Side-chain replacements in a minibinder against ribosome-binding factor A

The target, ribosome-binding factor A from Leptospira: MNPIRRRKIEAEAVRTVAMMILSGKVKDPRVHMVSVHRAEISEDGKNMKVFVTAICTDKKKIKVLSGLNSASGLFQATLSGKLGLRITPRMHFLWDEEYIQSLDESLRLTRKPTNTD

The starting minibinder: QLELVAQVVPADDGRKALRLLLQVVLPSDDEVIDAVLAELARRPGGRSWHVVVTPIARVDPDDPDSPSIYTAHARAVPGRGARVRIRRLRARR

The binder's strands lie across the target's helices at Arg15 to Leu22 and Glu98 to Arg108, its loop and strand at Met33 to His37, and its loop around Ile55. All structures and binding effects here are computed, with no experimental measurement behind them. Every replacement is in the binder, and each round is compared with the current lead, initially the starting design.

Q: Round 1 changes isoleucine 69 to tyrosine and arginine 75 to glutamate. How does it fare?

A: It underperforms badly in silico. Ile69 rests against the target's Met19 and Leu22, whereas Tyr69 contacts Ala18 instead, and the binder shifts. Glu75 trades a like-charge approach to target Arg108 for a salt bridge with Arg111, which does not rescue the pair.

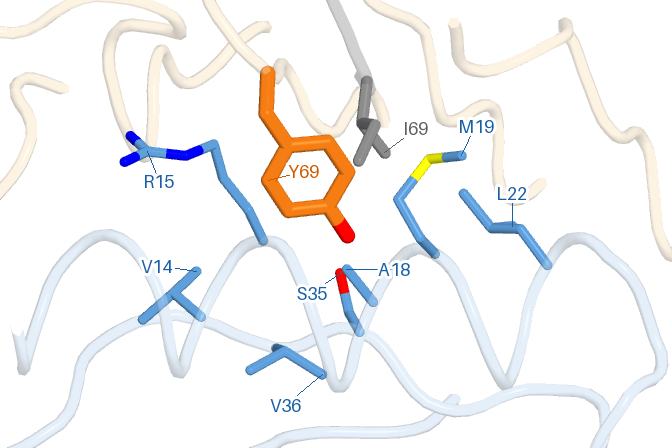
Isoleucine 69 to tyrosine near target Ala18, Met19 and Leu22, with the old side chain gray, the new one orange and target residues blue. These views use one predicted model apiece and draw its polar contacts as dashes; the text goes by what most predictions agree on, which may be fewer bonds.

Q: What follows from arginine 87 to aspartate in round 2?

A: The variant is less likely to bind, by the model. Arg87 lies against the target's Tyr99 and hydrogen-bonds to Ser102. The shorter aspartate only grazes target Ser106, and the binder moves, losing its salt bridge from Arg19 to target Asp104.

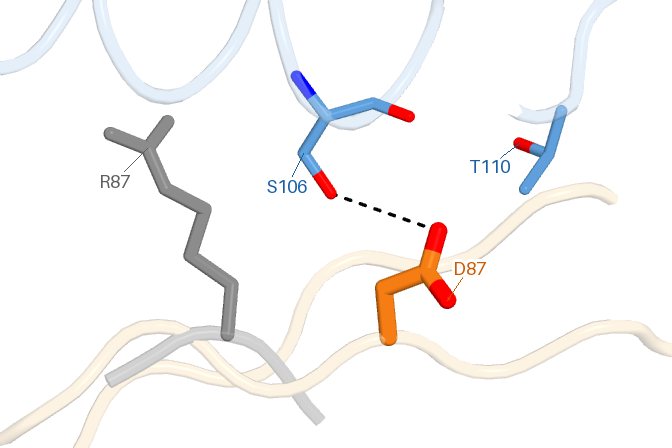
Arginine 87 to aspartate near target Ser106 and Thr110, with the old binder overlaid on the new pose.

Q: Round 3 tries arginine 93 to lysine. What happens?

A: It performs about the same in silico, and the lead stays. Either residue hydrogen-bonds to target Arg6 through its backbone, which probably makes the side chain less important.

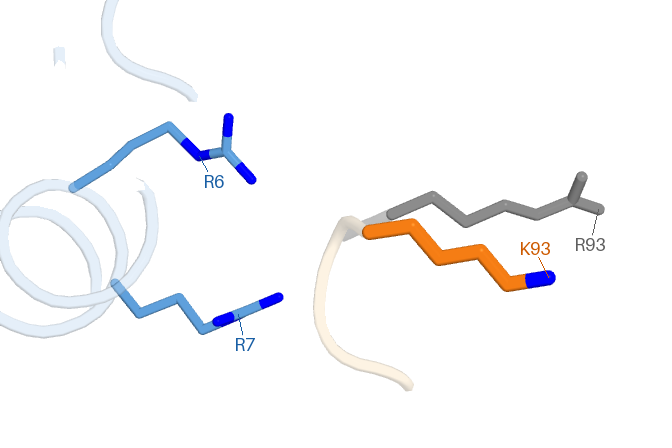
Arginine 93 to lysine beside target Arg6 and Arg7.

Q: And arginine 58 to valine, in round 4?

A: Predicted binding hardly changes, so the replacement is not kept. Valine loses the charge but preserves the backbone hydrogen bond to target Arg15.

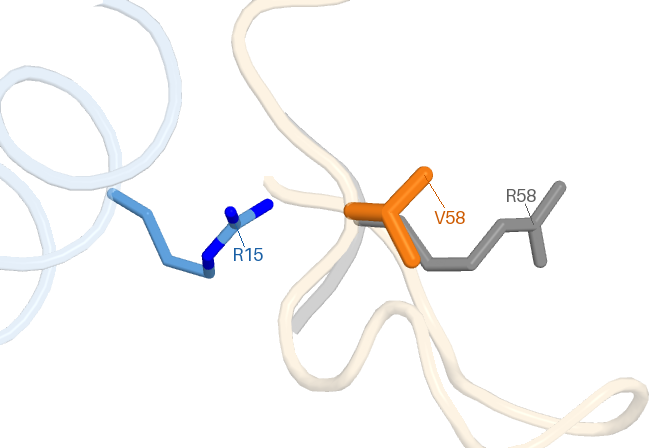
Arginine 58 to valine beside target Arg15.

Q: How does arginine 87 to proline do in round 5?

A: By the model, binding becomes far less likely. The contacts with target Tyr99 and Ser102 disappear, and proline makes no steady ones of its own. Lacking a backbone NH, it may also disturb the binder's strand.

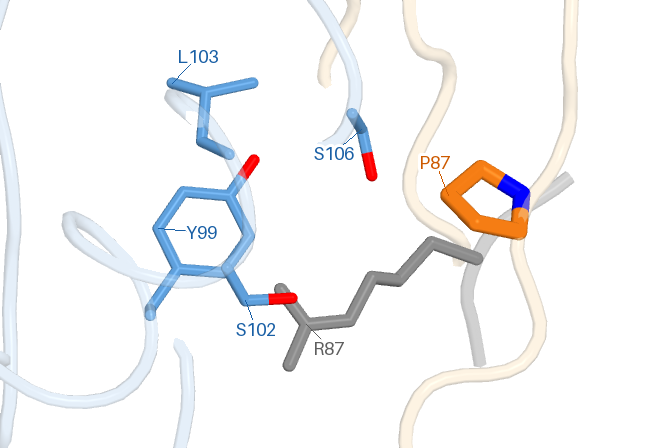
Arginine 87 to proline near target Tyr99, Ser102, Leu103 and Ser106.

Q: Round 6 combines aspartate 13 to glutamine with arginine 87 to asparagine. What is the result?

A: The pair underperforms by a wide margin in silico. Loop position 13 has no steady target contact either way. Asn87 merely brushes target Tyr99 and Ser102, and the pose shifts. Arginine's reach may be what all these substitutes lack, though this round cannot separate its two replacements.

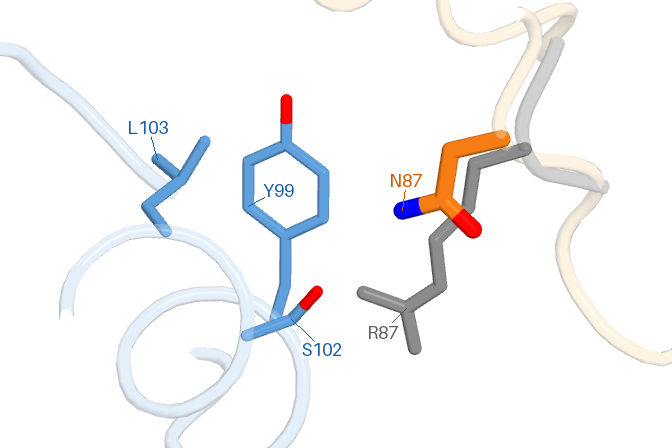
Arginine 87 to asparagine near target Tyr99, Ser102 and Leu103.

Q: What about glutamine 23 to leucine with arginine 85 to alanine, in round 7?

A: This design is much less likely to bind, by the model, which cannot place it reliably. Gln23 touches target Leu22 and Met33 and hydrogen-bonds to the backbone of Val34, a bond leucine's side chain cannot make. Arg85 rests on target Thr110. Either loss could matter.

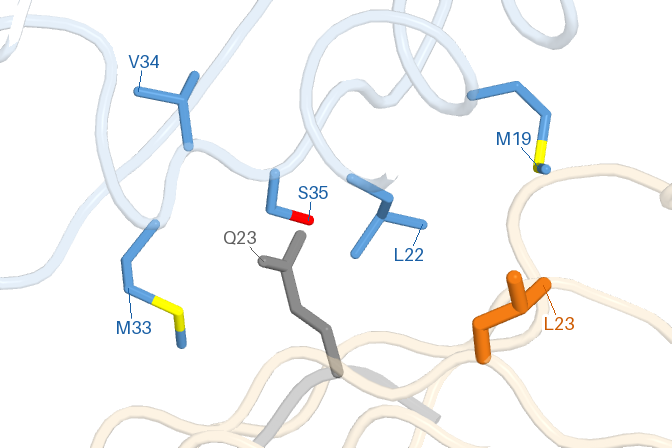
Glutamine 23 to leucine, overlaid on the earlier pose, near target Leu22, Met33 and Val34.

Q: Round 8 changes histidine 73 to tryptophan. How does it compare?

A: It outperforms the current lead in silico and takes its place. His73, on a binder strand, meets target Ile55, Tyr99 and Leu103. Tryptophan keeps these and adds Ala54, while binder Val5 gains contact with Ile55. The larger ring probably fills this hydrophobic patch more completely.

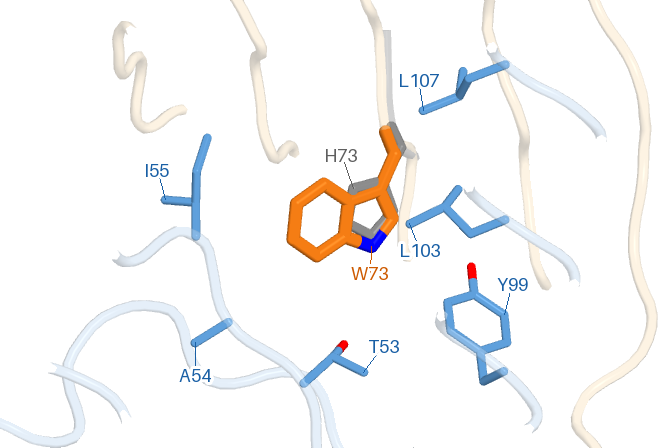
Histidine 73 to tryptophan among target Ala54, Ile55, Tyr99 and Leu103.

Q: What does isoleucine 69 to glutamate do in round 9?

A: It makes binding far less likely, by the model, and no dependable pose emerges. A charged carboxylate is presumably a poor partner for the target's nonpolar Met19 and Leu22.

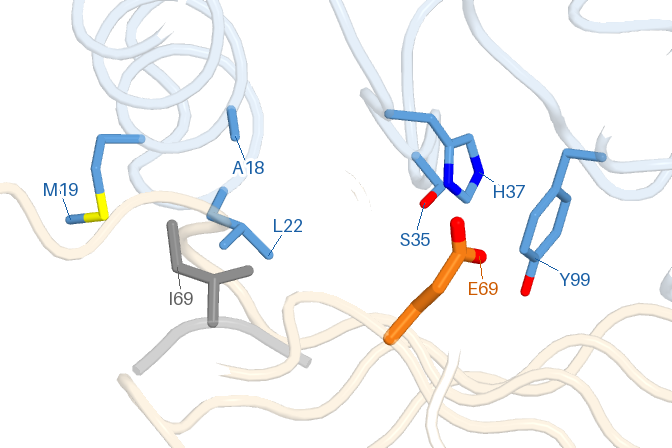
Isoleucine 69 to glutamate, overlaid on the earlier pose, near target Ala18, Met19 and Leu22.

Q: Round 10 pairs isoleucine 69 to methionine with arginine 83 to lysine. What happens?

A: The variant underperforms severely in silico. Met69 keeps target Met19 and Leu22 and adds Arg15 and Ala18, while position 83 loses a faint touch on target Pro113. However, binder Thr54 and Thr71 stop packing against target Tyr99 and Ser35. Isoleucine's compact shape may suit this spot better, although the second replacement clouds that inference.

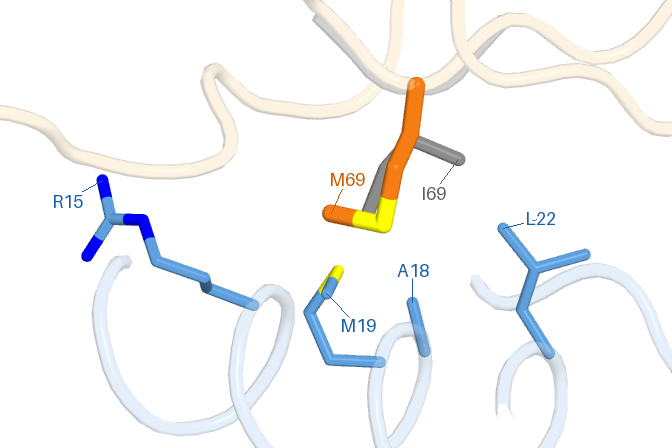
Isoleucine 69 to methionine near target Arg15, Ala18, Met19 and Leu22.

Q: How do threonine 54 to valine and alanine 57 to glutamine fare in round 11?

A: Together they are far less likely to bind, by the model, with no trustworthy placement. Valine lacks the hydroxyl that bonds Thr54 to target Tyr99, and glutamine may crowd target Arg15, where Ala57 sits. Neither effect is isolated.

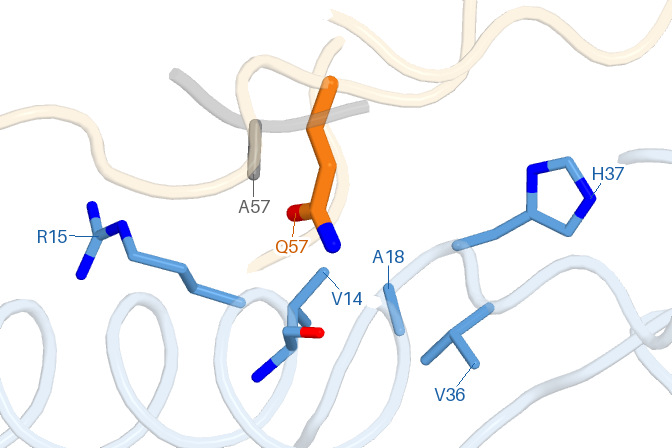
Alanine 57 to glutamine, overlaid on the earlier pose, near target Val14, Arg15 and Ala18.

Q: Round 12 tries threonine 71 to asparagine. What is the outcome?

A: It underperforms sharply in silico. Asparagine retains the hydrogen bond to target Ser35 but loses threonine's packing against it. Threonine's branched shape, well suited to strands, may matter alongside its polarity.

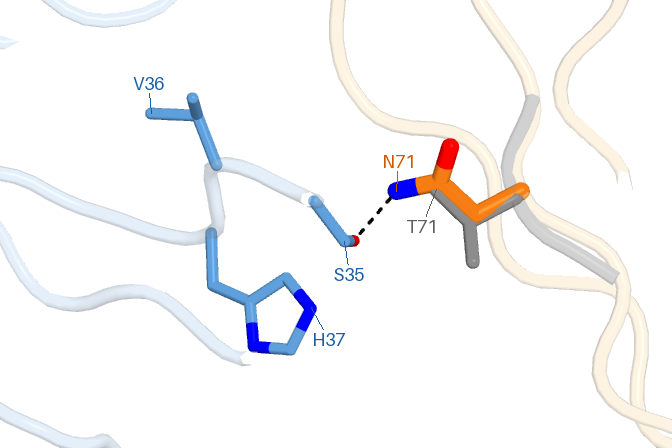
Threonine 71 to asparagine beside target Ser35, Val36 and His37.

Q: What comes of valine 25 to methionine plus threonine 54 to isoleucine in round 13?

A: The model finds binding much less likely and offers no reliable pose. Val25 only skims target Leu22, while isoleucine removes the hydroxyl bonded to target Tyr99. That loss is shared with round 11, making it a plausible but unproven cause.

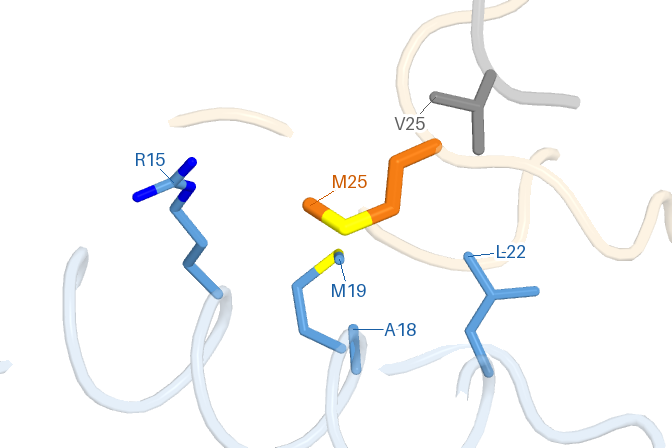
Valine 25 to methionine near target Ala18, Met19 and Leu22.

Q: And isoleucine 56 to valine, in round 14?

A: In silico, it underperforms the current lead by far. Ile56 lightly touches target Val14, Ser35, Val36 and His37, and valine still brushes Val14 and Val36. Such faint contacts do not explain so large a drop.

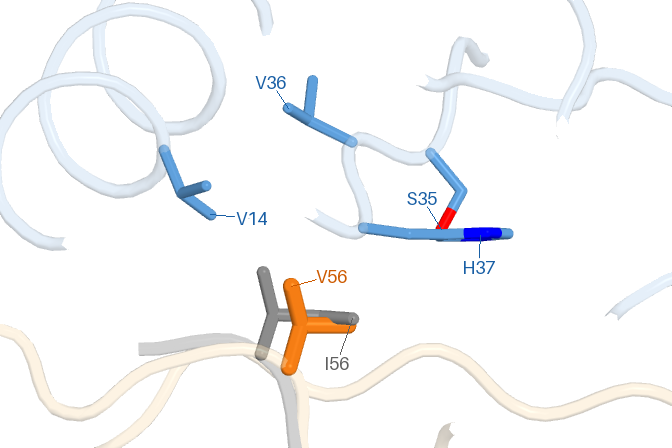
Isoleucine 56 to valine near target Val14, Ser35, Val36 and His37.

Q: Round 15 changes histidine 50 to asparagine and arginine 90 to glutamate. How does it do?

A: This design is more likely to bind, by the model, and becomes the current lead. In the preceding lead, His50 rests on target Thr110. Asn50 instead packs against Leu107 and hydrogen-bonds to the backbone of Leu107 and Leu109, and binder Trp73 also gains Leu107. Arg90 has no steady contact by this stage, and Glu90 just grazes target Tyr99. The new hydrogen bonds may help, but neither replacement is tested alone.

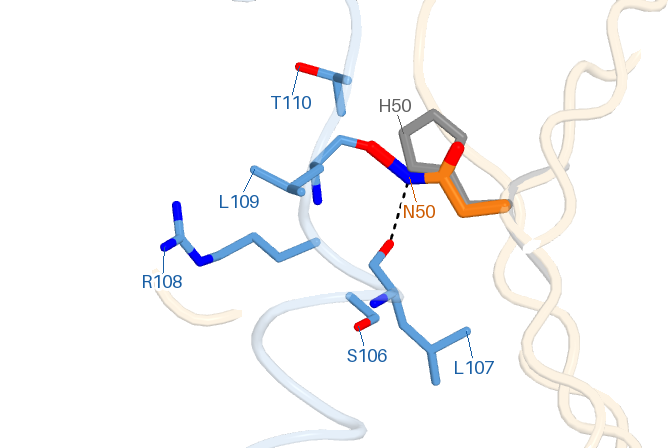
Histidine 50 to asparagine near target Leu107, Leu109 and Thr110.

Q: What happens with glutamine 7 to arginine and glutamine 23 to asparagine in round 16?

A: The pair underperforms heavily in silico. Arg7 keeps target Ile55 but loses Cys56, including a hydrogen bond to its backbone. The shorter Asn23 keeps target Leu22 but loses Met33 and the bond to Val34's backbone. The binder shifts, and its salt bridges to target Asp104 and Arg108 break.

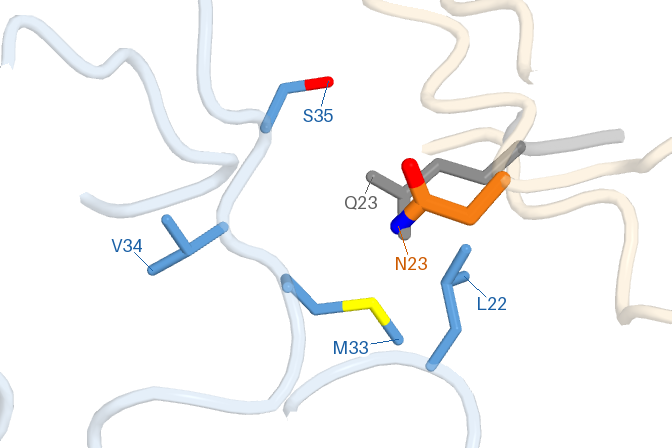
Glutamine 23 to asparagine near target Leu22, Met33 and Val34.

The best design comes from round 15 and carries histidine 73 to tryptophan, histidine 50 to asparagine and arginine 90 to glutamate. It outperforms the starting design in silico, with a confidently predicted interface.

Its sequence: QLELVAQVVPADDGRKALRLLLQVVLPSDDEVIDAVLAELARRPGGRSWNVVVTPIARVDPDDPDSPSIYTAWARAVPGRGARVRIRRLEARR

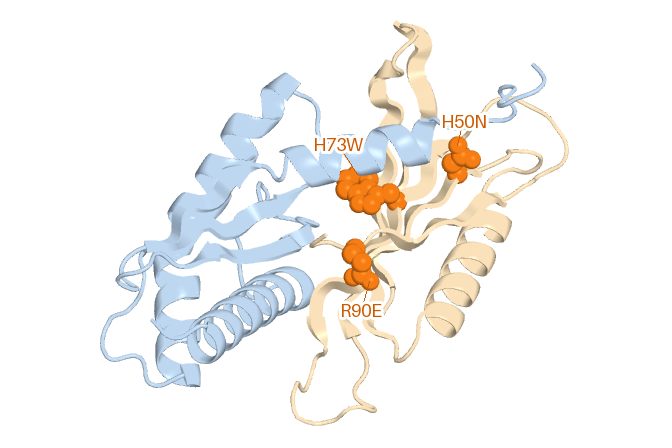
The final complex, with the target pale blue, the binder pale orange and side chains that differ from the start as orange spheres.

The predictions favor a large aromatic at binder position 73 against the target's Ala54, Ile55, Leu103 and Leu107, with nonpolar Val5, Leu21 and Val52 covering nearby surface. They favor isoleucine at 69 against target Met19, isoleucine at 56, and threonine at 71 against target Ser35. Evidence from paired replacements more tentatively supports binder Thr54 bonding to target Tyr99, and binder Gln7, Gln23 and Asn50 bonding to exposed target backbone.

Binder positions 58 and 93, which bond through their own backbone, tolerate the replacements tried. The predictions argue against a negative charge at 69, against shortening Arg87 (tested only in the starting design), and against giving up the hydrogen-bonding groups at 23 and 54.